# Fitting a minibinder to RepB

The site on RepB, a plasmid partitioning protein from Phyllobacteriaceae, posed a problem of mixed chemistry. Its helices offered a largely nonpolar surface bordered by loops and charged side chains, so a binder had to cover the greasy middle without stranding polar groups at the edges.

Target sequence: MNRLRLEYATEGFLNAMRREQQKQSPADPVPIRSLHEYSPAHRSALMRAVGAAIKLTRPENDNAFEEWSEKRSVNET

Starting binder sequence: SALFNFIKSIAEKAGNDELLAAIEKYENSGKEKDAQELINLLKSQIAEKEDILENDKSSPSDKADAAIANVLITFILVLIDPYVAAKRAQ

The predicted pose of the binder on its target:
């Protein structure tokens, strides 16, 4: 995966989490930093994890999605 | 605090009872030992998920579960590390 695309996706994840945190506790925000404000180790860990999640969207992983969806539906019933 | 409420919510929604318990333990005690145990658990769980993702014998469903869990666990670690570092500096 292109590094710039991964940085963009990781920043998007952080933005989504910031919005979710603000919904949960609007008067007492948790500091969720921009990607470049994290240490190199934290940036690398976030990007590696987000990258692994993005790989789930590849067509070769459609079977994994179907199996995961079936398990999730059973657990919810 | 808002930090602990948020990371507990993430662990709870992920069904990660072991992590939720470790978060609550540190939240209630404030002790350095409990902070280090939480960080060690987070790192251990990340390593477990990464091993699943890199193992060719893991099922596609197990890899999907591992990838999803790994994002959430990593995010909790990234949030709690600066908090613990700040407490250690006081």
């Amino acid at each position: 995966m292109n590094r710039l695309r991964l940085e963009y996706a990781t920043e998007g994840f952080l933005n989504a989490m910031r919005r979710e945190q603000q919904k949960q506790s609007p008067a007492d925000p948790v500091p969720i930093r921009s990607l470049h404000e994290y240490s190199p180790a934290h940036r690398s860990a976030l990007m590696r994890a987000v990258g692994a999640a993005i790989k789930l969207t590849r067509p070769e992983n459609d079977n994994a999605f179907e199996e995961w969806s079936e398990k999730r539906s059973v657990n919810e019933t | 605090s808002a930090l602990f409420n948020f990371i507990k919510s993430i662990a709870e929604k992920a069904g990660n009872d072991e992590l939720l318990a470790a978060i609550e333990k540190y939240e209630n005690s404030g002790k350095e030992k409990d902070a280090q145990e939480l960080i060690n658990l987070l790192k251990s769980q990340i390593a477990e998920k990464e091993d699943i993702l890199e193992n060719d014998k893991s099922s596609p469903s197990d890899k999907a579960d591992a990838a999803i869990a790994n994002v959430l666990i990593t995010f909790i670690l990234v949030l709690i590390d600066p908090y613990v570092a700040a407490k250690r500096a006081q």

All structures and effects on binding described here came from a prediction model, with no laboratory testing.

The 90-residue binder initially lay against the target mainly through helix 4, whose Val71, Thr74, Phe75 and Val78 covered nonpolar side chains. Helix 1 reached the target's Glu20 to Val30 stretch, and helix 3 supplied a salt bridge. Each round made substitutions in the best binder design so far.

## Round 1

Asp65 to Leu with Ile68 to Leu was predicted to reduce binding. On helix 4, Asp65 had hydrogen-bonded to the target's Trp68, while Ile68 had rested against that tryptophan and Leu56. Neither leucine kept a steady contact. Leucine cannot make the side-chain hydrogen bond and branches differently from isoleucine, so either change could have contributed.

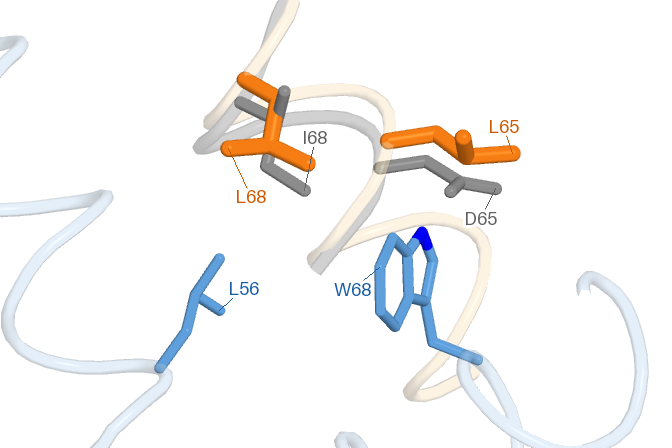
Ile68 to Leu and Asp65 to Leu near the target's Leu56 and Trp68, with old side chains gray, new ones orange and target residues blue. Dashes in these pictures mark polar contacts in a single prediction; the text follows the consensus of the predictions, so the two can differ.

## Round 2

The verdict on Ser9 to Tyr with Ala67 to Leu was poorer predicted binding. In helix 1, Ser9 had only grazed the target's Gln24; tyrosine lay against it and hydrogen-bonded to Glu20. On helix 4, Leu67 met the target's Ala52 and Leu56, as alanine had. Helix 1 contacts also rearranged, suggesting that the added bulk disturbed the fit.

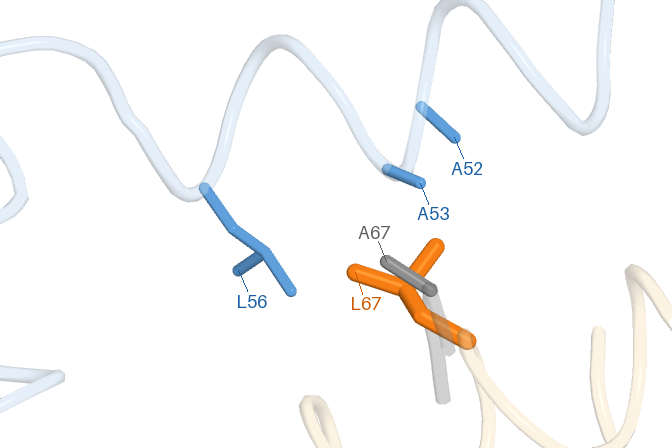
Ala67 to Leu beside the target's Ala52, Ala53 and Leu56.

## Round 3

The variant with Leu53 to Ile and Lys63 to Arg was a stronger predicted binder than the best design so far. In helix 3, isoleucine settled against the target's Ala52, which leucine had scarcely reached. On helix 4, Lys63 had brushed the target's Leu56, whereas arginine found no steady partner. Closer nonpolar packing was a plausible but unisolated cause. Both substitutions were carried forward.

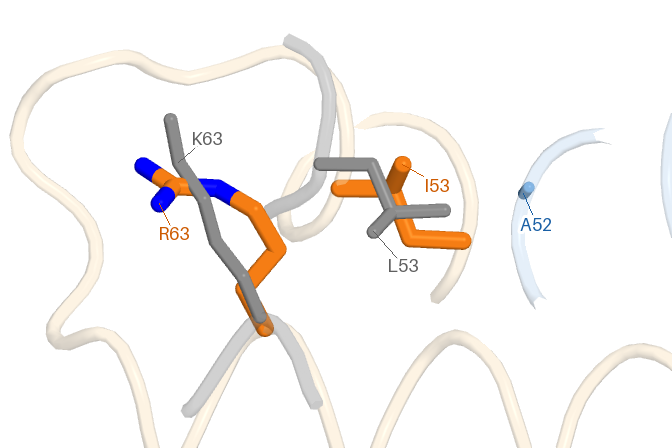
Leu53 to Ile and Lys63 to Arg, with the target's Ala52.

## Round 4

Computed affinity after Phe6 to Tyr and Glu50 to Lys turned out much lower. The helix 1 ring kept the target's Gln21 but exchanged Gln24 for Pro31. In helix 3, a salt bridge to the target's Arg48 became a close approach of positive charges. The binder shifted, and its Ile53 lost the target's Ala52. Repulsion, the added hydroxyl or both could have been responsible.

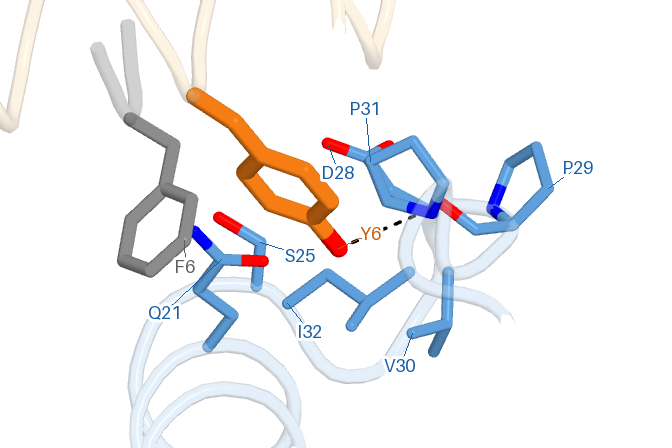
Phe6 to Tyr near the target's Gln21, Val30 and Pro31.

## Round 5

With Pro60 to Gln and Phe75 to Met, the binder was predicted to hold the target far more loosely. Gln60 retained proline's contact with the target's Ala64. Further along helix 4, Phe75 had nestled among the target's Phe13, Leu14, Met17 and Ile32, and methionine no longer reached Ile32. A flexible chain probably filled this pocket less well than a flat ring, although losing proline's rigidity may also have mattered.

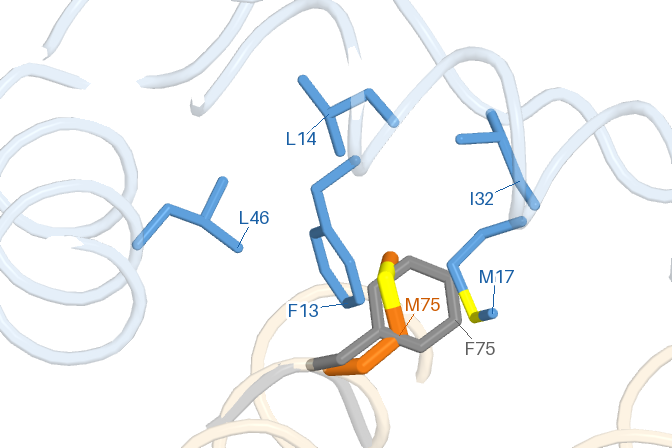
Phe75 to Met among the target's Phe13, Leu14, Met17, Ile32 and Leu46.

## Round 6

The variant with Phe6 to Arg and Glu50 to Lys was expected to lose a great deal of affinity. Phe6 had lain against the target's Gln21 and Gln24, and Glu50 had paired with its Arg48. The model could not place the new binder reliably, so no new contacts could be read. Sharing Lys50 with round 4 made charge repulsion a suspect, but both rounds also altered Phe6.

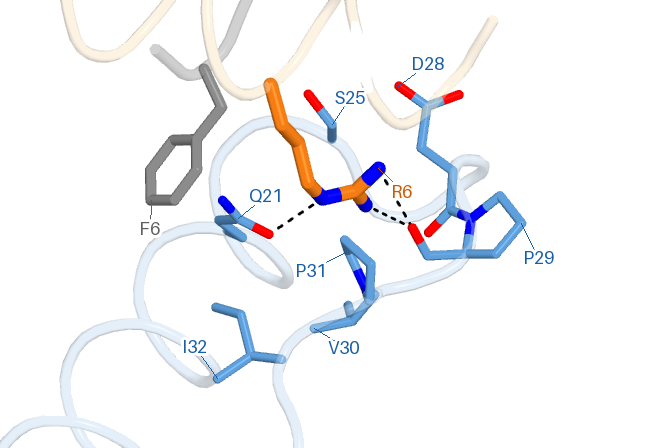
Phe6 to Arg near the target's Gln21, Val30 and Pro31.

## Round 7

For Val71 to Leu with Val78 to His, the prediction was sharply reduced binding. On helix 4, Leu71 kept the target's Phe13 and Ala49 and added Val50. His78 retained the target's Tyr38, His42 and Leu46 and hydrogen-bonded to the His42 backbone. These gains did not explain the loss; crowding or burial of a polar ring might have outweighed them.

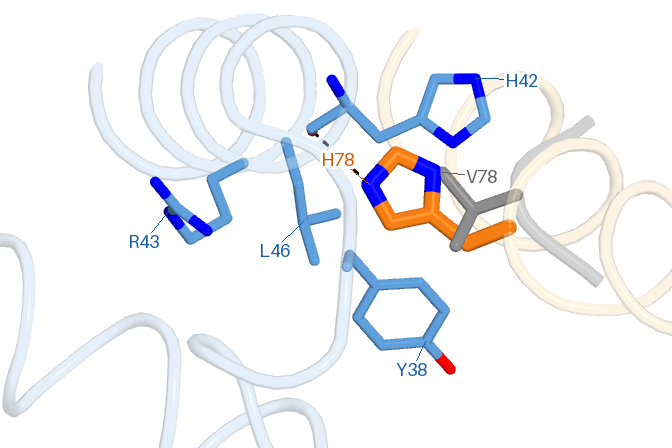
Val78 to His beside the target's Tyr38, His42, Arg43 and Leu46.

## Round 8

Ala64 to Ser with Asp81 to Leu came out with much poorer predicted binding. Position 64 on helix 4 became polar and moved its contact from the target's Leu56 to Trp68. Leu81 still touched the target's His42 but lacked aspartate's hydrogen bond to it. Either the lost bond or a hydroxyl in nonpolar surroundings could have been costly.

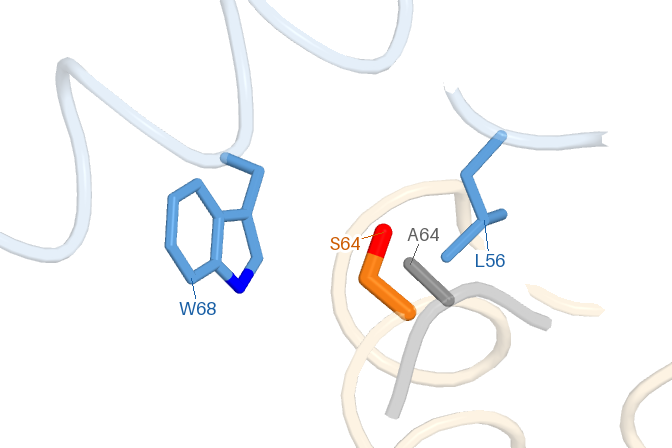
Ala64 to Ser near the target's Leu56 and Trp68.

## Round 9

The variant with Glu50 to Asp and Phe75 to Leu was a far weaker predicted binder. The shorter acid lost the salt bridge to the target's Arg48. Leu75 kept the target's Phe13 and Met17 but gave up Leu14 and Ile32, and binder Ile53 left the target's Ala52. As with methionine, the pocket seemed underfilled, though the substitutions were not separated.

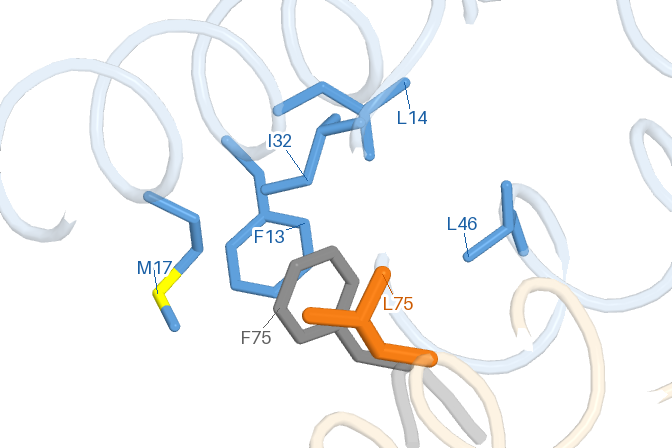
Phe75 to Leu among the target's Phe13, Leu14, Met17, Ile32 and Leu46.

## Round 10

Modelled affinity following Lys13 to Arg and Ser61 to Gly was lower. In helix 1, arginine only skimmed the target's Glu20, as lysine had. Gly61 replaced serine's packing against the target's Glu67 with a backbone hydrogen bond. The contacts gave no clear reason, but glycine's flexibility might have loosened helix 4.

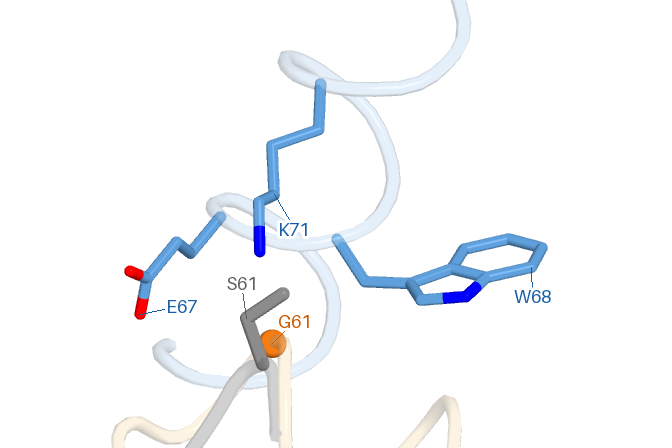
Ser61 to Gly near the target's Glu67, Trp68 and Lys71.

## Round 11

Once Pro82 became Glu, the binder was predicted to grip the target more tightly. Proline had hardly touched the target's Arg33 and His42. Glutamate lay against Arg33 and Tyr38 and formed a salt bridge with the arginine. Elsewhere on helix 4, Ala67, Val71 and Leu72 gained the target's Ala53, Val50 and Phe13 respectively, although binder Ile53 lost the target's Ala52.

Charge pairing probably helped, as might restoring a helical backbone hydrogen bond, which proline cannot donate. Glu82 was carried forward.

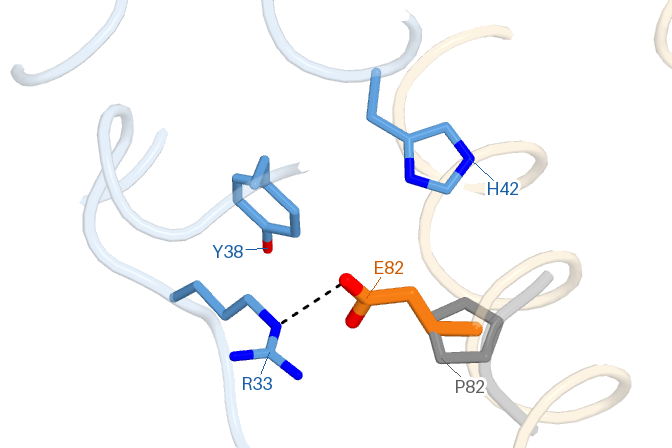
Pro82 to Glu beside the target's Arg33, Tyr38 and His42.

## Round 12

The Asp81 to Glu variant was expected to keep roughly the same affinity. The longer acid on helix 4 lost its packing against the target's His42 but preserved the hydrogen bond, suggesting that the bond mattered more than side-chain length. Asp81 stayed.

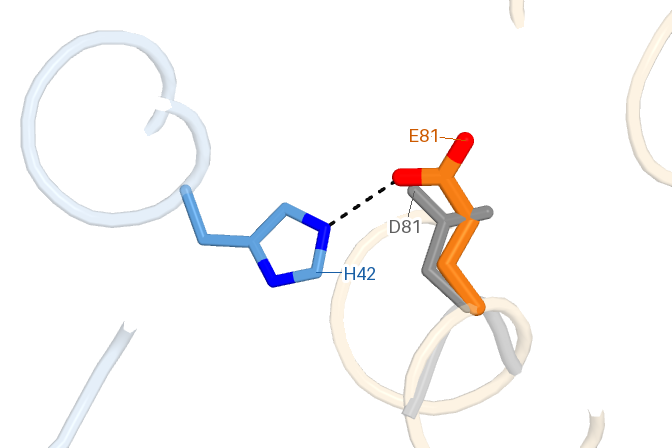
Asp81 to Glu beside the target's His42.

## Round 13

Glu54 to Asp was predicted to do little to binding. Neither acid at this helix 3 position held a steady target contact, and the charge was unchanged, so there was apparently little to gain or lose. Glu54 stayed.

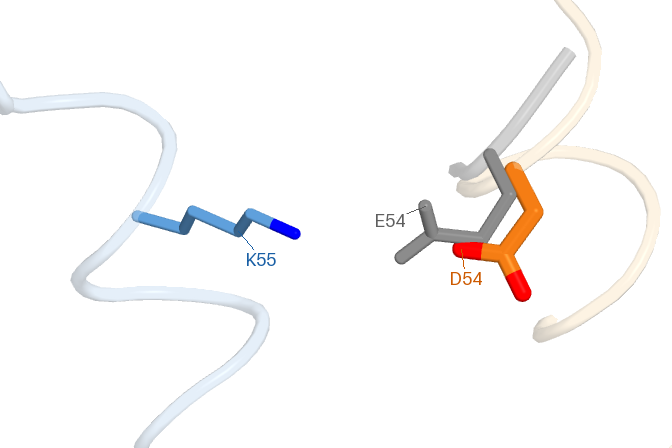
Glu54 to Asp near the target's Lys55.

## Round 14

The result for Asp65 to Lys with Ile73 to Leu was improved predicted binding. Neither helix 4 position touched the target steadily before or after; Asp65 had already lost its early hydrogen bond. Binder Ile53 gained the target's Leu56, while Glu50 lost its salt bridge and Pro60 left the target's Ala64. The contacts did not explain the improvement, which may have been indirect, but the Glu50 bridge appeared dispensable. Both substitutions were carried forward.

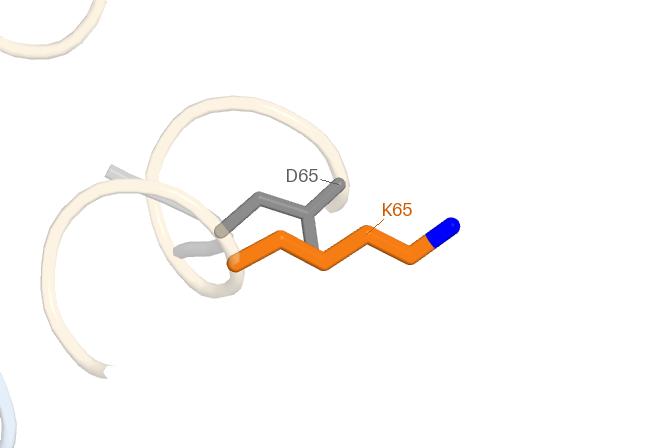
Asp65 to Lys, with no target residue close enough to draw.

## Round 15

The variant with Ser59 to Asp and Asp81 to Glu was predicted to bind about as well as the best design so far. Loop position 59 had no steady partner in either form, and Glu81 again kept the hydrogen bond to the target's His42. Binder Phe6 gained the target's Val30 while Pro60 lost its contact with the target's Trp68. Neither substitution was kept.

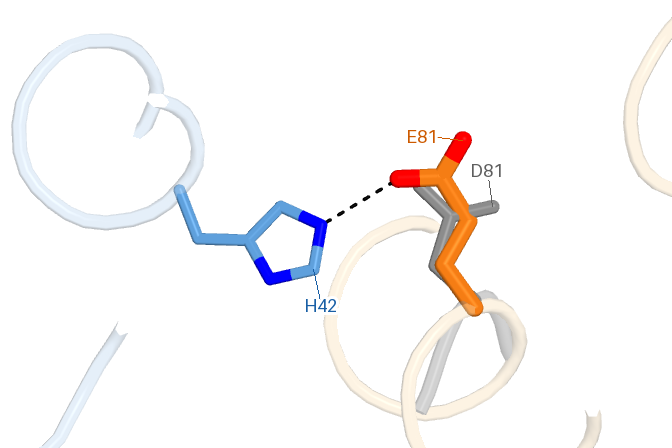
Asp81 to Glu with the target's His42.

## Round 16

Computed affinity after Ile53 to Leu and Phe75 to Tyr was much lower. Position 53 lost the target's Leu56 and only grazed Ala52. Tyr75 kept the target's Phe13, Leu14, Met17 and Leu46 but lost Ile32. Binder Phe6 also left the target's Met17, although the Glu50 salt bridge returned. A hydroxyl may have suited the greasy pocket poorly, but reversing the earlier change at position 53 could also have contributed.

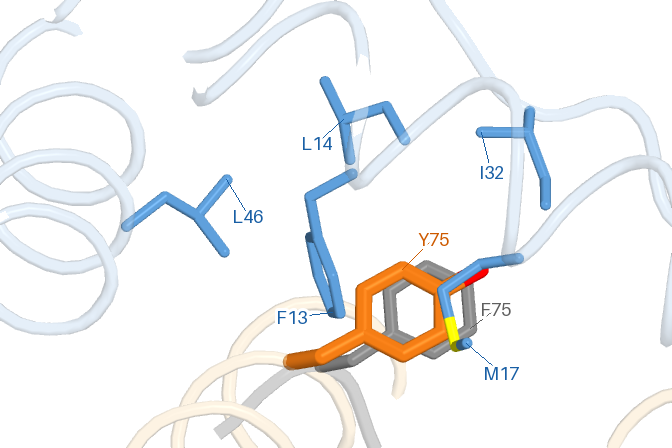
Phe75 to Tyr among the target's Phe13, Leu14, Met17, Ile32 and Leu46.

## What the target wanted

The best design overall came from round 14 and carried Leu53 to Ile, Lys63 to Arg, Asp65 to Lys, Ile73 to Leu and Pro82 to Glu. It was predicted to bind far better than the start, through a confidently modelled interface.

Final binder sequence: SALFNFIKSIAEKAGNDELLAAIEKYENSGKEKDAQELINLLKSQIAEKEDIIENDKSSPSDRAKAAIANVLLTFILVLIDEYVAAKRAQ

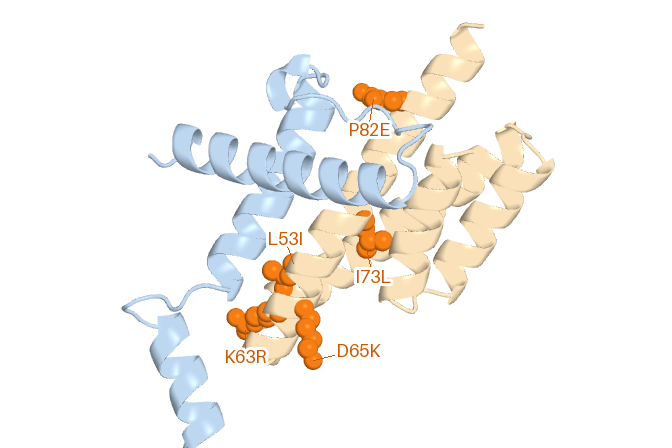
The final complex, with the target pale blue, the binder pale orange and side chains differing from the start as orange spheres.

The predictions favored a nonpolar face on helix 4. Phe75 filled the pocket formed by the target's Phe13, Leu14, Met17, Ile32 and Leu46, flanked by compact Ala67, Val71, Thr74 and Val78. Binder Ile53 covered the target's Leu56, and Phe6 lay across its Met17, Glu20 and Gln21.

At the edge, the predictions favored acids: Asp or Glu at binder position 81 to hydrogen-bond with the target's His42, and Glu82 to pair with its Arg33. Glu82 was the only improvement isolated by a single substitution.

The predictions argued against replacing either interface phenylalanine, enlarging the compact helix 4 residues, removing the acid at 81, placing lysine at 50 or putting glycine at 61. These warnings all came from paired substitutions, so individual blame remained uncertain. Extra contacts alone did not ensure better predicted binding; matching shape and charge appeared to matter more.